# Binding a SnoaL-like protein with a minibinder

The surface covered by this 94-residue minibinder lay on a SnoaL-like protein from Streptomyces and comprised a strand, the hydrophobic loop leading into it, and a neighboring helix with the loop beyond.

Target sequence: MVAKFVRAWESADLDALVALLPDDVFMSMPPTPFEYQGRDVVARCCAGIFRADRRFDLIPTRANGQPAFGAYLHSPNGISLGTGRYVLTLTGDRICAMQC

Starting binder sequence: HNLFDTGVLIINLNVIKRKDGTFRARALARPAEDPDMPEEFIMAFTAKSEKEVDRYIEMARPQLMDMFNAKELVVLEAVRNGKIIHIRFRMTLN

Structure prediction before any mutation:
């Protein structure tokens, strides 16, 4: 399931991403203060992240029992820029929370 | 139907001051053409002061527009007293 998330995110495949989300998925994007809940709302937030053909590499990193990644934005020059750390909360085969 | 299939949304942002002095805001949305449709939760935040509430509201406007790929966001109503802030927006989608 973590591998499915990485593939979906790195390819900006919103349909594949939504398939991993429950109806009540939660998302936050620190340092902004906003909290989002609901599959449709979270999918819309993700669509915004991928706007302007933005694409990311996700590199595994350490977290206390949670899947976590460094997120690196591709640039036209081939230089990747670190944009933050993603942390996932899993319930069964679904992603119930994302901190991006 | 869902919110993403409508051309105009009504967004109600409600902010309540809690006993601990913090402020909790919740934004709910519905299609403008169907006022009887149940509102759907879309966004929340917590702020430490009324000044921070005002700042977060101004940050939320472009975020809401980006989230829905909207072309216009207009304030329809704004009411404020010592314990609550209520703002109603009309959002026109592309």
């Amino acid at each position: 399931m973590v591998a499915k998330f990485v593939r979906a995110w790195e390819s900006a495949d919103l349909d594949a991403l939504v398939a991993l989300l429950p109806d009540d998925v939660f998302m936050s994007m620190p340092p902004t203060p906003f909290e989002y809940q609901g599959r449709d709302v979270v999918a819309r937030c993700c669509a915004g992240i991928f706007r302007a053909d933005r694409r990311f590499d996700l590199i595994p990193t350490r977290a206390n029992g949670q899947p976590a990644f460094g997120a690196y934005l591709h640039s036209p020059n081939g230089i990747s820029l670190g944009t933050g750390r993603y942390v996932l909360t899993l319930t069964g085969d679904r992603i119930c929370a994302m901190q991006c | 139907h869902n919110l993403f299939d409508t051309g105009v949304l009504i967004i109600n942002l409600n902010v309540i001051k809690r006993k601990d002095g913090t402020f909790r805001a919740r934004a709910l949305a519905r299609p403008a053409e169907d006022p009887d449709m149940p509102e759907e939760f879309i966004m929340a935040f917590t702020a430490k002061s009324e000044k921070e509430v005002d700042r977060y509201i101004e940050m939320a406007r472009p975020q809401l527009m980006d989230m829905f790929n909207a072309k216009e966001l207009v304030v329809l109503e704004a009411v404020r007293n010592g314990k609550i802030i209520h703002i109603r927006f009309r959002m026109t989608l592309n």

The binder's third strand ran alongside the target strand Glu35–Tyr36–Gln37. Its first helix reached from target loop residues Pro33 and Phe34, past Val41, Arg44 and Cys45 in the target helix, to Arg51. All structures and binding changes described here were computed, not observed. Each design was compared with the best so far, the current lead, which was initially the starting binder.

## Design 1

The pair p.Ala60Val/p.Gln63Ile was predicted to destabilize the complex. Both binder helix positions still touched target Phe34, but isoleucine could not reproduce glutamine's hydrogen bond to target Tyr36. Losing that bond may have mattered, although the two replacements were not separated.

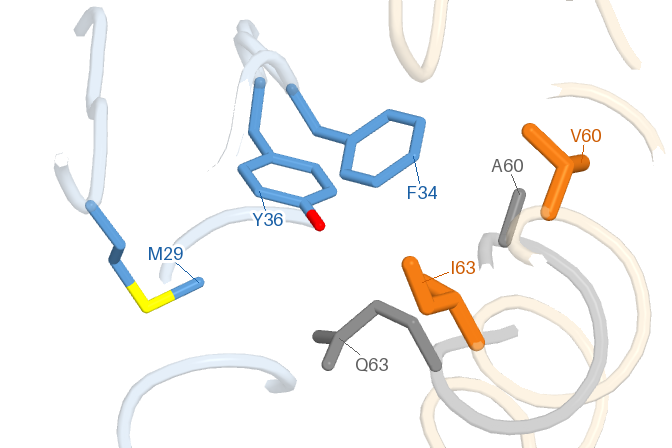
Binder p.Ala60Val/p.Gln63Ile with target Met29, Phe34 and Tyr36; old side chains are gray, new ones orange and target residues blue. Here and below, any dashes link polar atoms that lie close in one sampled model; the text follows the consensus of the predictions, so the two can differ.

## Design 2

On its own, p.Gln63Trp was computed to be strongly unfavorable. Binder Gln63 had rested against target Phe34 and Tyr36, hydrogen bonding to the latter. The variant could not be placed reliably on the target, perhaps because the bulky indole was hard to accommodate.

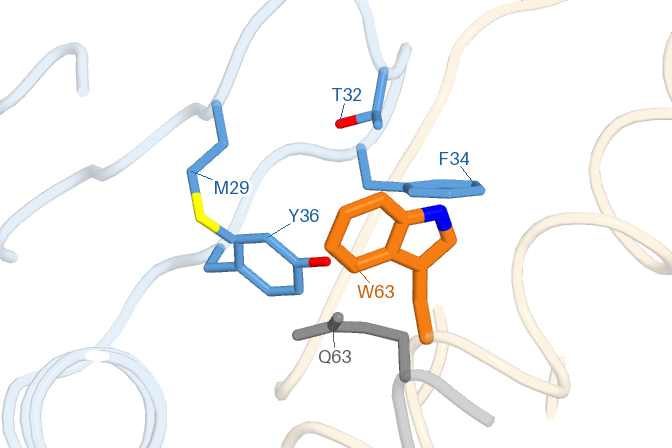
Binder p.Gln63Trp with target Met29, Thr32, Phe34 and Tyr36.

## Design 3

The replacement p.Ala44Val was predicted to diminish binding sharply. Ala44, in the binder's third strand, had shared a backbone hydrogen bond with target Glu35, and no dependable bound structure emerged with valine. A larger side chain may have been awkward where the strands paired.

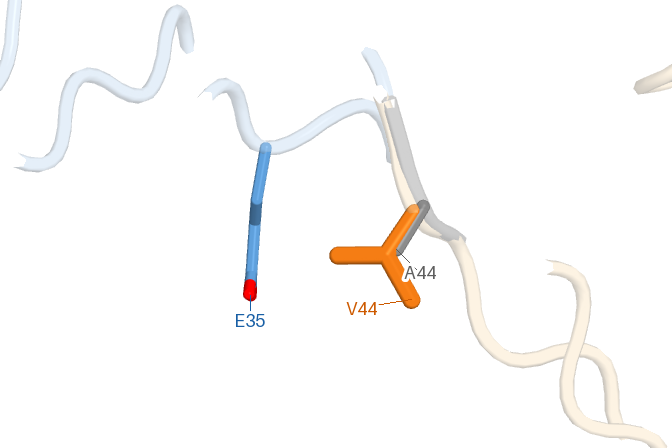
Binder p.Ala44Val beside target Glu35.

## Design 4

For p.Phe4Glu/p.Gln63Trp, the predicted effect was negative. Binder loop position 4 traded packing against target Asp40 and Arg44 for a salt bridge to Arg44. Trp63 hydrogen bonded to target Tyr36 and reached Met29 and Cys45, but left Phe34. Glu4 appeared to soften the penalty of tryptophan alone without erasing it.

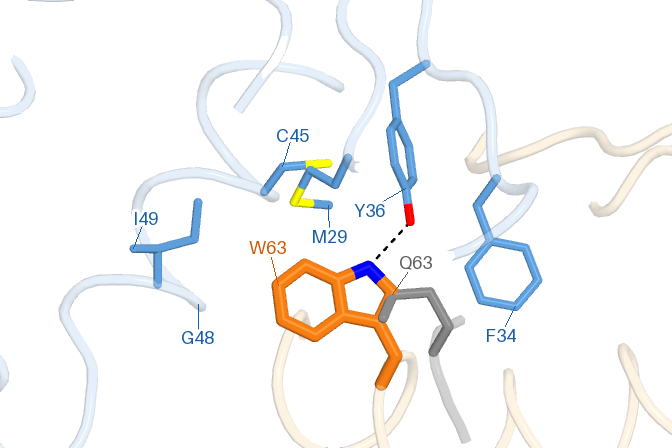
Binder p.Gln63Trp among target Met29, Phe34, Tyr36, Cys45, Gly48 and Ile49.

## Design 5

With p.Tyr56Val, the binder was predicted to bind worse. Tyr56, in its first helix, had lain against target Pro33. Valine touched both Pro33 and Phe34, but binder Phe45 lost its own contact with Pro33. Aromatic rings stack well on proline, which may explain tyrosine's advantage.

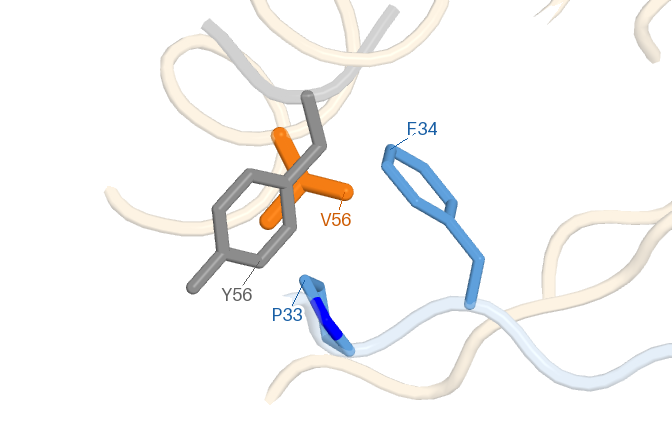
Binder p.Tyr56Val next to target Pro33 and Phe34.

## Design 6

The replacement p.Tyr56Ile was computed to be unfavorable. Isoleucine kept target Pro33 and added Phe34, while binder Gln63 stopped packing against target Tyr36 and binder Met67 lost its backbone hydrogen bond to target Arg44. A longer branched chain seemed no substitute for the ring either.

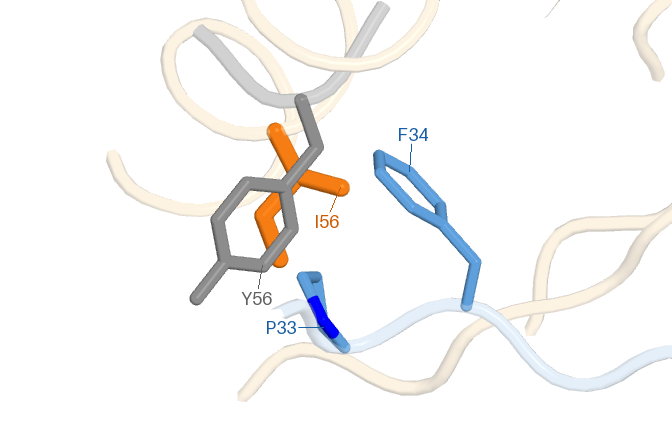
Binder p.Tyr56Ile with target Pro33 and Phe34.

## Design 7

Together, p.Ala44Val/p.Asp66Gln were predicted to destabilize the complex severely. Binder Ala44 had paired with target Glu35, and binder Asp66 had formed a salt bridge with target Arg51. The variant had no trustworthy binding geometry, but valine alone had done the same, so the effect of removing the charge stayed unknown.

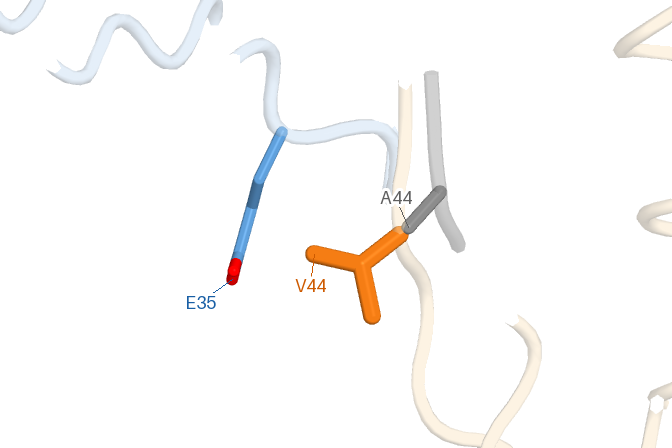
Binder p.Ala44Val near target Glu35.

## Design 8

The predicted effect of p.Phe45Met was strongly negative. From the binder's third strand, Phe45 had covered target Pro33 and Phe34, and with methionine the binder's placement became uncertain. A flexible hydrophobic chain probably could not supply the flat face that suited those two rings.

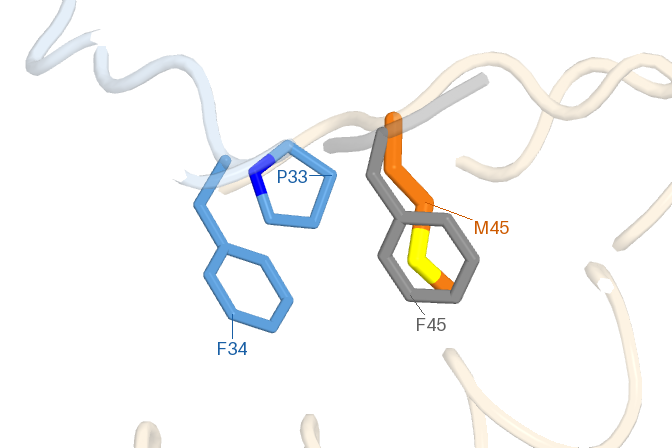
Binder p.Phe45Met beside target Pro33 and Phe34.

## Design 9

The combination p.Gln63Phe/p.Asn69Arg was predicted to diminish binding. Binder Phe63 lay against target Thr32 and Phe34, giving up glutamine's packing and hydrogen bond with Tyr36. Binder loop residue Asn69 had only grazed target Arg51, whereas arginine set a like charge beside it. Either change could have been responsible.

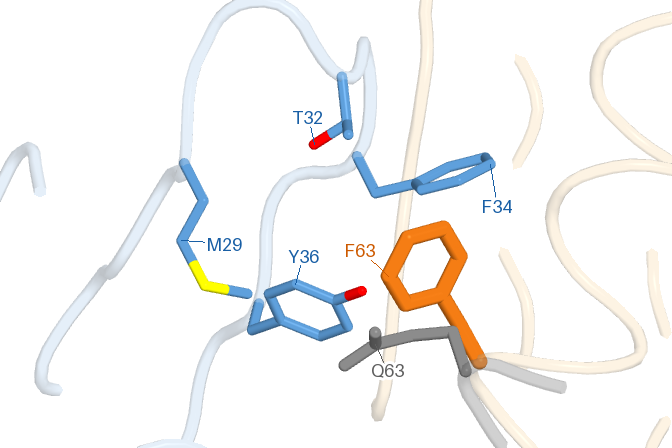
Binder p.Gln63Phe with target Met29, Thr32, Phe34 and Tyr36.

## Design 10

A binder carrying p.Phe45Val/p.Met59Leu was predicted to bind far worse. Both original residues had touched target Phe34, with Phe45 also covering Pro33, and no convincing complex was obtained without them. The result fitted a need for the ring at position 45, though Leu59 may have contributed.

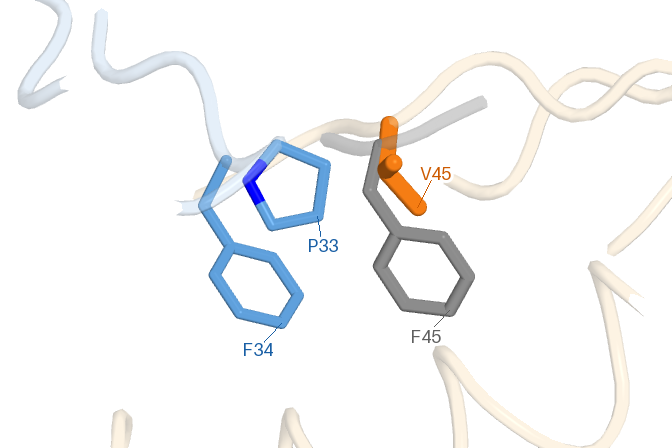
Binder p.Phe45Val near target Pro33 and Phe34.

## Design 11

The replacement p.His1Ser was predicted to boost binding. Histidine at the binder's N-terminus had made no lasting target contact, whereas Ser1 formed a backbone hydrogen bond with target Asp40. The smaller residue may have let the terminus settle against the target helix. Although binder Met67 lost its backbone hydrogen bond to target Arg44, this design became the current lead, and Ser1 was carried forward.

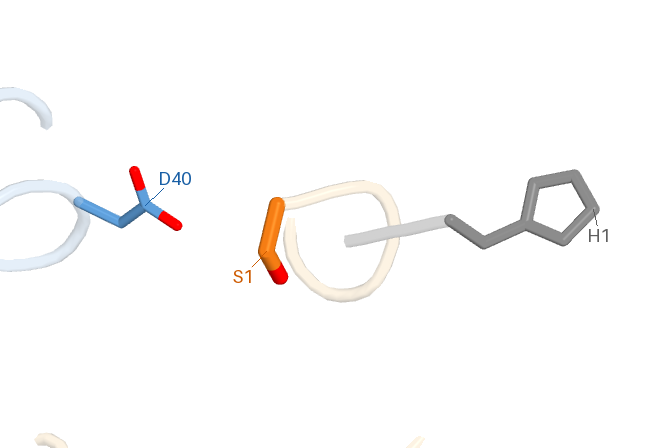
Binder p.His1Ser beside target Asp40, with the old binder superimposed on the new pose.

## Design 12

Introducing p.Met43Asp was computed to be highly unfavorable. Met43, in the binder's third strand, had nestled against target Phe34 and Tyr36, and the variant found no reliable docking position. Burying a short, charged side chain against those aromatic rings would probably carry a heavy desolvation cost.

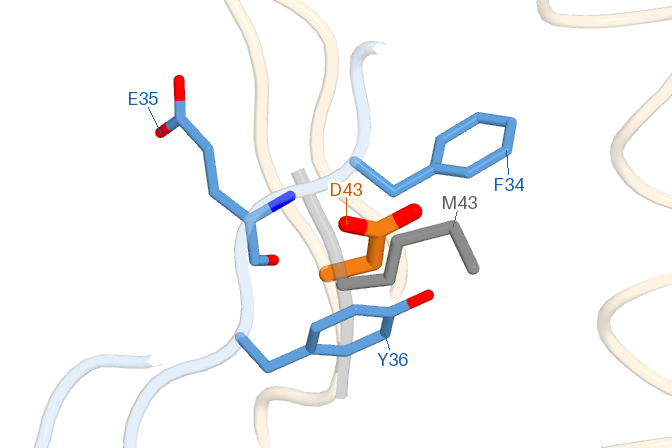
Binder p.Met43Asp with target Phe34, Glu35 and Tyr36, the variant superimposed on the earlier design's pose.

## Design 13

The replacement p.Tyr56Lys was predicted to destabilize the complex greatly. Lysine still touched target Pro33, while binder Phe45 lost that contact and binder Met59 gained it. These modest shifts did not explain the size of the penalty, although a charge may have been poorly suited to this hydrophobic patch.

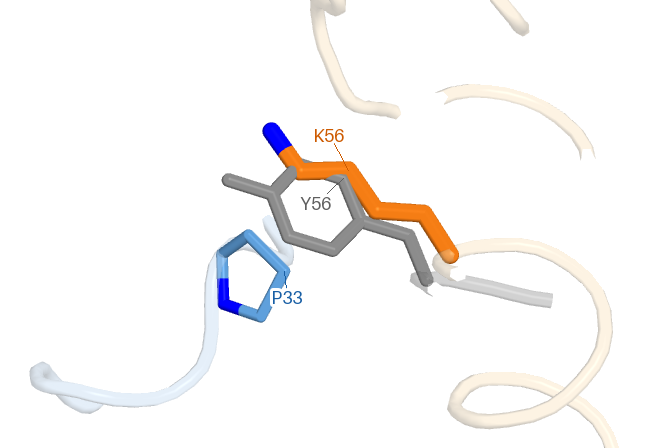
Binder p.Tyr56Lys next to target Pro33.

## Design 14

For p.Phe41Leu/p.Ala60Ile, the predicted effect was negative. Binder Phe41 had packed against target Gln37, whereas leucine only brushed Gln37 and Val41. Ile60 kept alanine's contact with target Phe34. Looser strand packing or extra bulk in the helix could each have been costly.

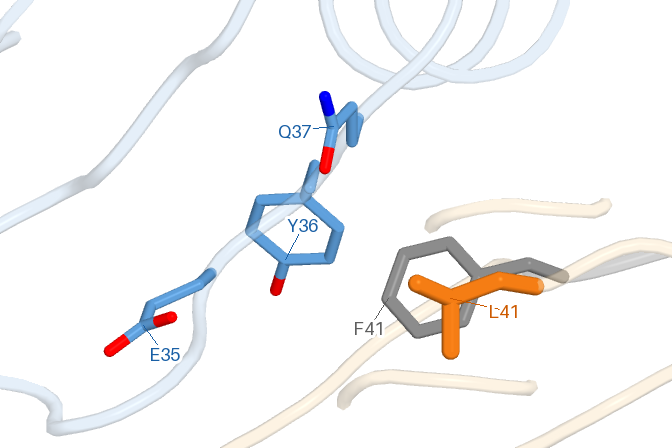
Binder p.Phe41Leu alongside target Glu35, Tyr36 and Gln37.

## Design 15

With p.Ala44Ile, the binder was predicted to bind much worse. The backbone hydrogen bond to target Glu35 survived and isoleucine packed against that residue, but the salt bridge between binder Arg24 and Glu35 disappeared. Together with the valine result, this suggested little room for a branched side chain at position 44.

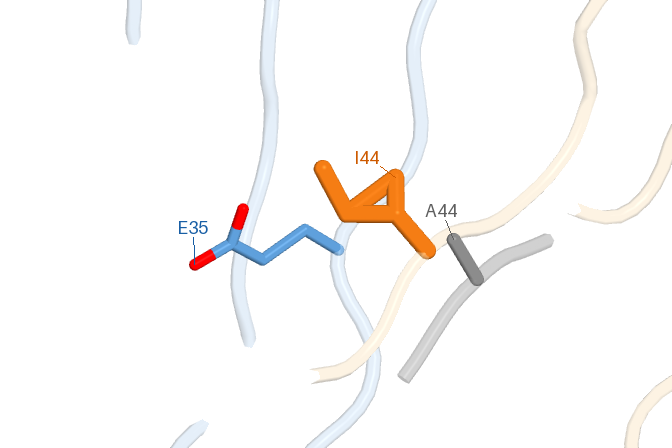
Binder p.Ala44Ile beside target Glu35.

## Design 16

The pair p.Phe41Leu/p.Met43Phe was computed to be roughly neutral and was not carried forward. Binder Leu41 again made only glancing contacts, while Phe43 preserved methionine's packing against target Phe34 and Tyr36, and binder Met59 gained target Thr32 and Pro33. Position 43 apparently tolerated another large hydrophobic residue. The result also cast suspicion on Ile60 in design 14, unless Phe43 was offsetting a cost of Leu41.

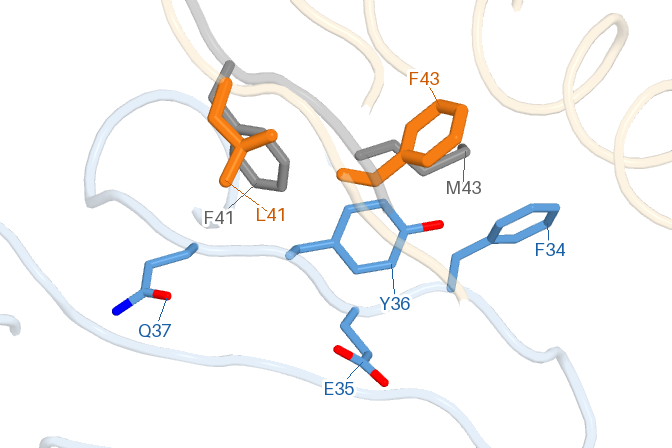
Binder p.Phe41Leu/p.Met43Phe with target Phe34, Glu35, Tyr36 and Gln37.

## Design 17

Combining p.Tyr56Val/p.Met67Asp left predicted binding about unchanged, and the current lead stood. Binder Val56 again touched target Pro33 and Phe34. Asp67 gave up methionine's contacts with target Val41 and Cys45 but hydrogen bonded to Tyr36, which lost its bond to binder Gln63. New backbone hydrogen bonds linked binder Leu3 to target Asp40 and binder Ile42 to target Gln37. These gains may have balanced the cost seen earlier for valine.

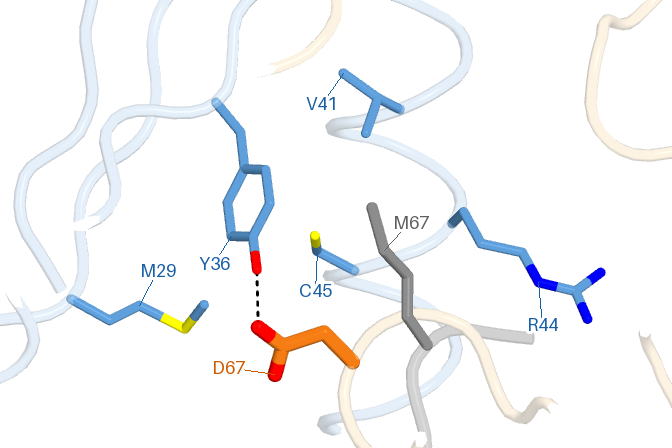
Binder p.Met67Asp among target Met29, Tyr36, Val41, Arg44 and Cys45.

## Design 18

The pair p.Phe4Pro/p.Asp66Phe was predicted to stabilize the complex. In the binder helix, Phe66 gave up aspartate's salt bridge with target Arg51, kept the backbone hydrogen bond, and covered target Gly48 and Ile49. Glycine leaves an open patch on a helix that can suit an aromatic ring.

Binder Phe4 had contacted target Asp40, Val41 and Arg44, whereas proline merely skimmed Arg44, and binder Leu3 took over the backbone hydrogen bond to that residue. Binder Met59 also gained target Thr32. Neither replacement could be credited alone, and both were carried forward in the new current lead.

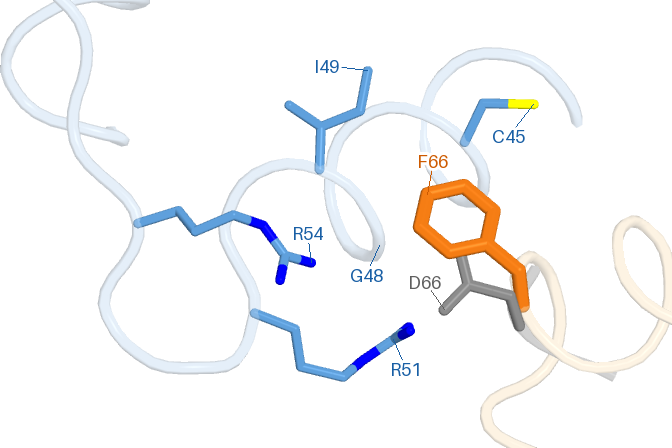
Binder p.Asp66Phe with target Cys45, Gly48, Ile49, Arg51 and Arg54.

## Design 19

The predicted effect of p.Phe66Asn/p.Asn69Asp was about neutral, so the current lead was retained. Binder Asn66 lost target Ile49, kept Gly48 and added a hydrogen bond to Arg51, while binder Asp69 added a salt bridge to that arginine. The new polar contacts may have compensated for the lost hydrophobic packing.

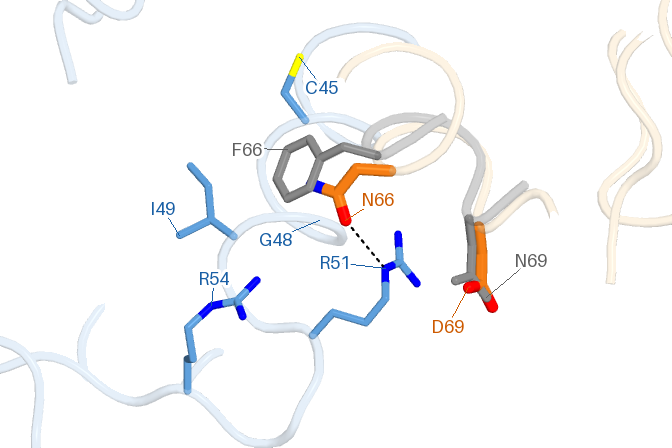
Binder p.Phe66Asn/p.Asn69Asp with target Cys45, Gly48, Ile49, Arg51 and Arg54.

## The final binder

The best overall was design 18, which differed from the start by p.His1Ser/p.Phe4Pro/p.Asp66Phe. It was predicted to bind far better than the starting binder, and its interface was modelled with confidence.

Final binder sequence: SNLPDTGVLIINLNVIKRKDGTFRARALARPAEDPDMPEEFIMAFTAKSEKEVDRYIEMARPQLMFMFNAKELVVLEAVRNGKIIHIRFRMTLN

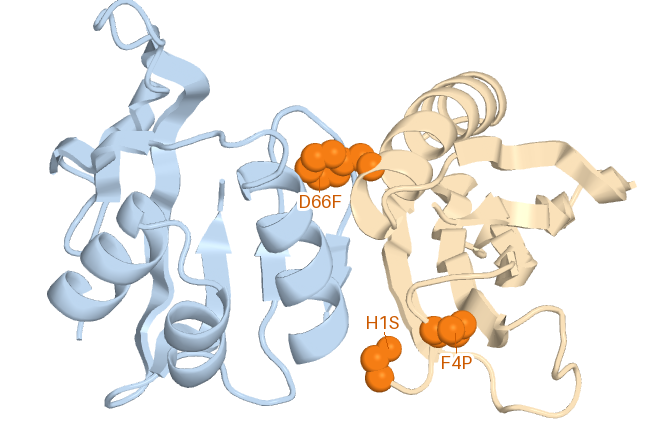
The whole final complex, with the target pale blue, the binder pale orange and side chains that differ from the start as orange spheres.

## What this target wants from a binder

The predictions favored a hydrophobic cover over target Pro33, Phe34 and Tyr36, with aromatic rings at binder positions 45 and 56 and a large nonpolar residue at 43. They favored small alanine at binder position 44, where the backbone paired with target Glu35, and glutamine at 63, which combined moderate size with a hydrogen bond to target Tyr36. Alanine also seemed preferable at binder position 60, though it was only replaced in pairs.

At the edges, the predictions favored binder Ser1 near target Asp40, and binder Pro4 together with Phe66, whose ring lay over target Gly48 and Ile49. Binder Asn66 with Asp69, both engaging target Arg51, was a comparable polar alternative.

The binder changes predicted to be most damaging were branched residues at 44, loss of the ring at 45, aspartate at 43, lysine at 56 and tryptophan alone at 63. An added positive charge near target Arg51 was also suspect, though never tested separately.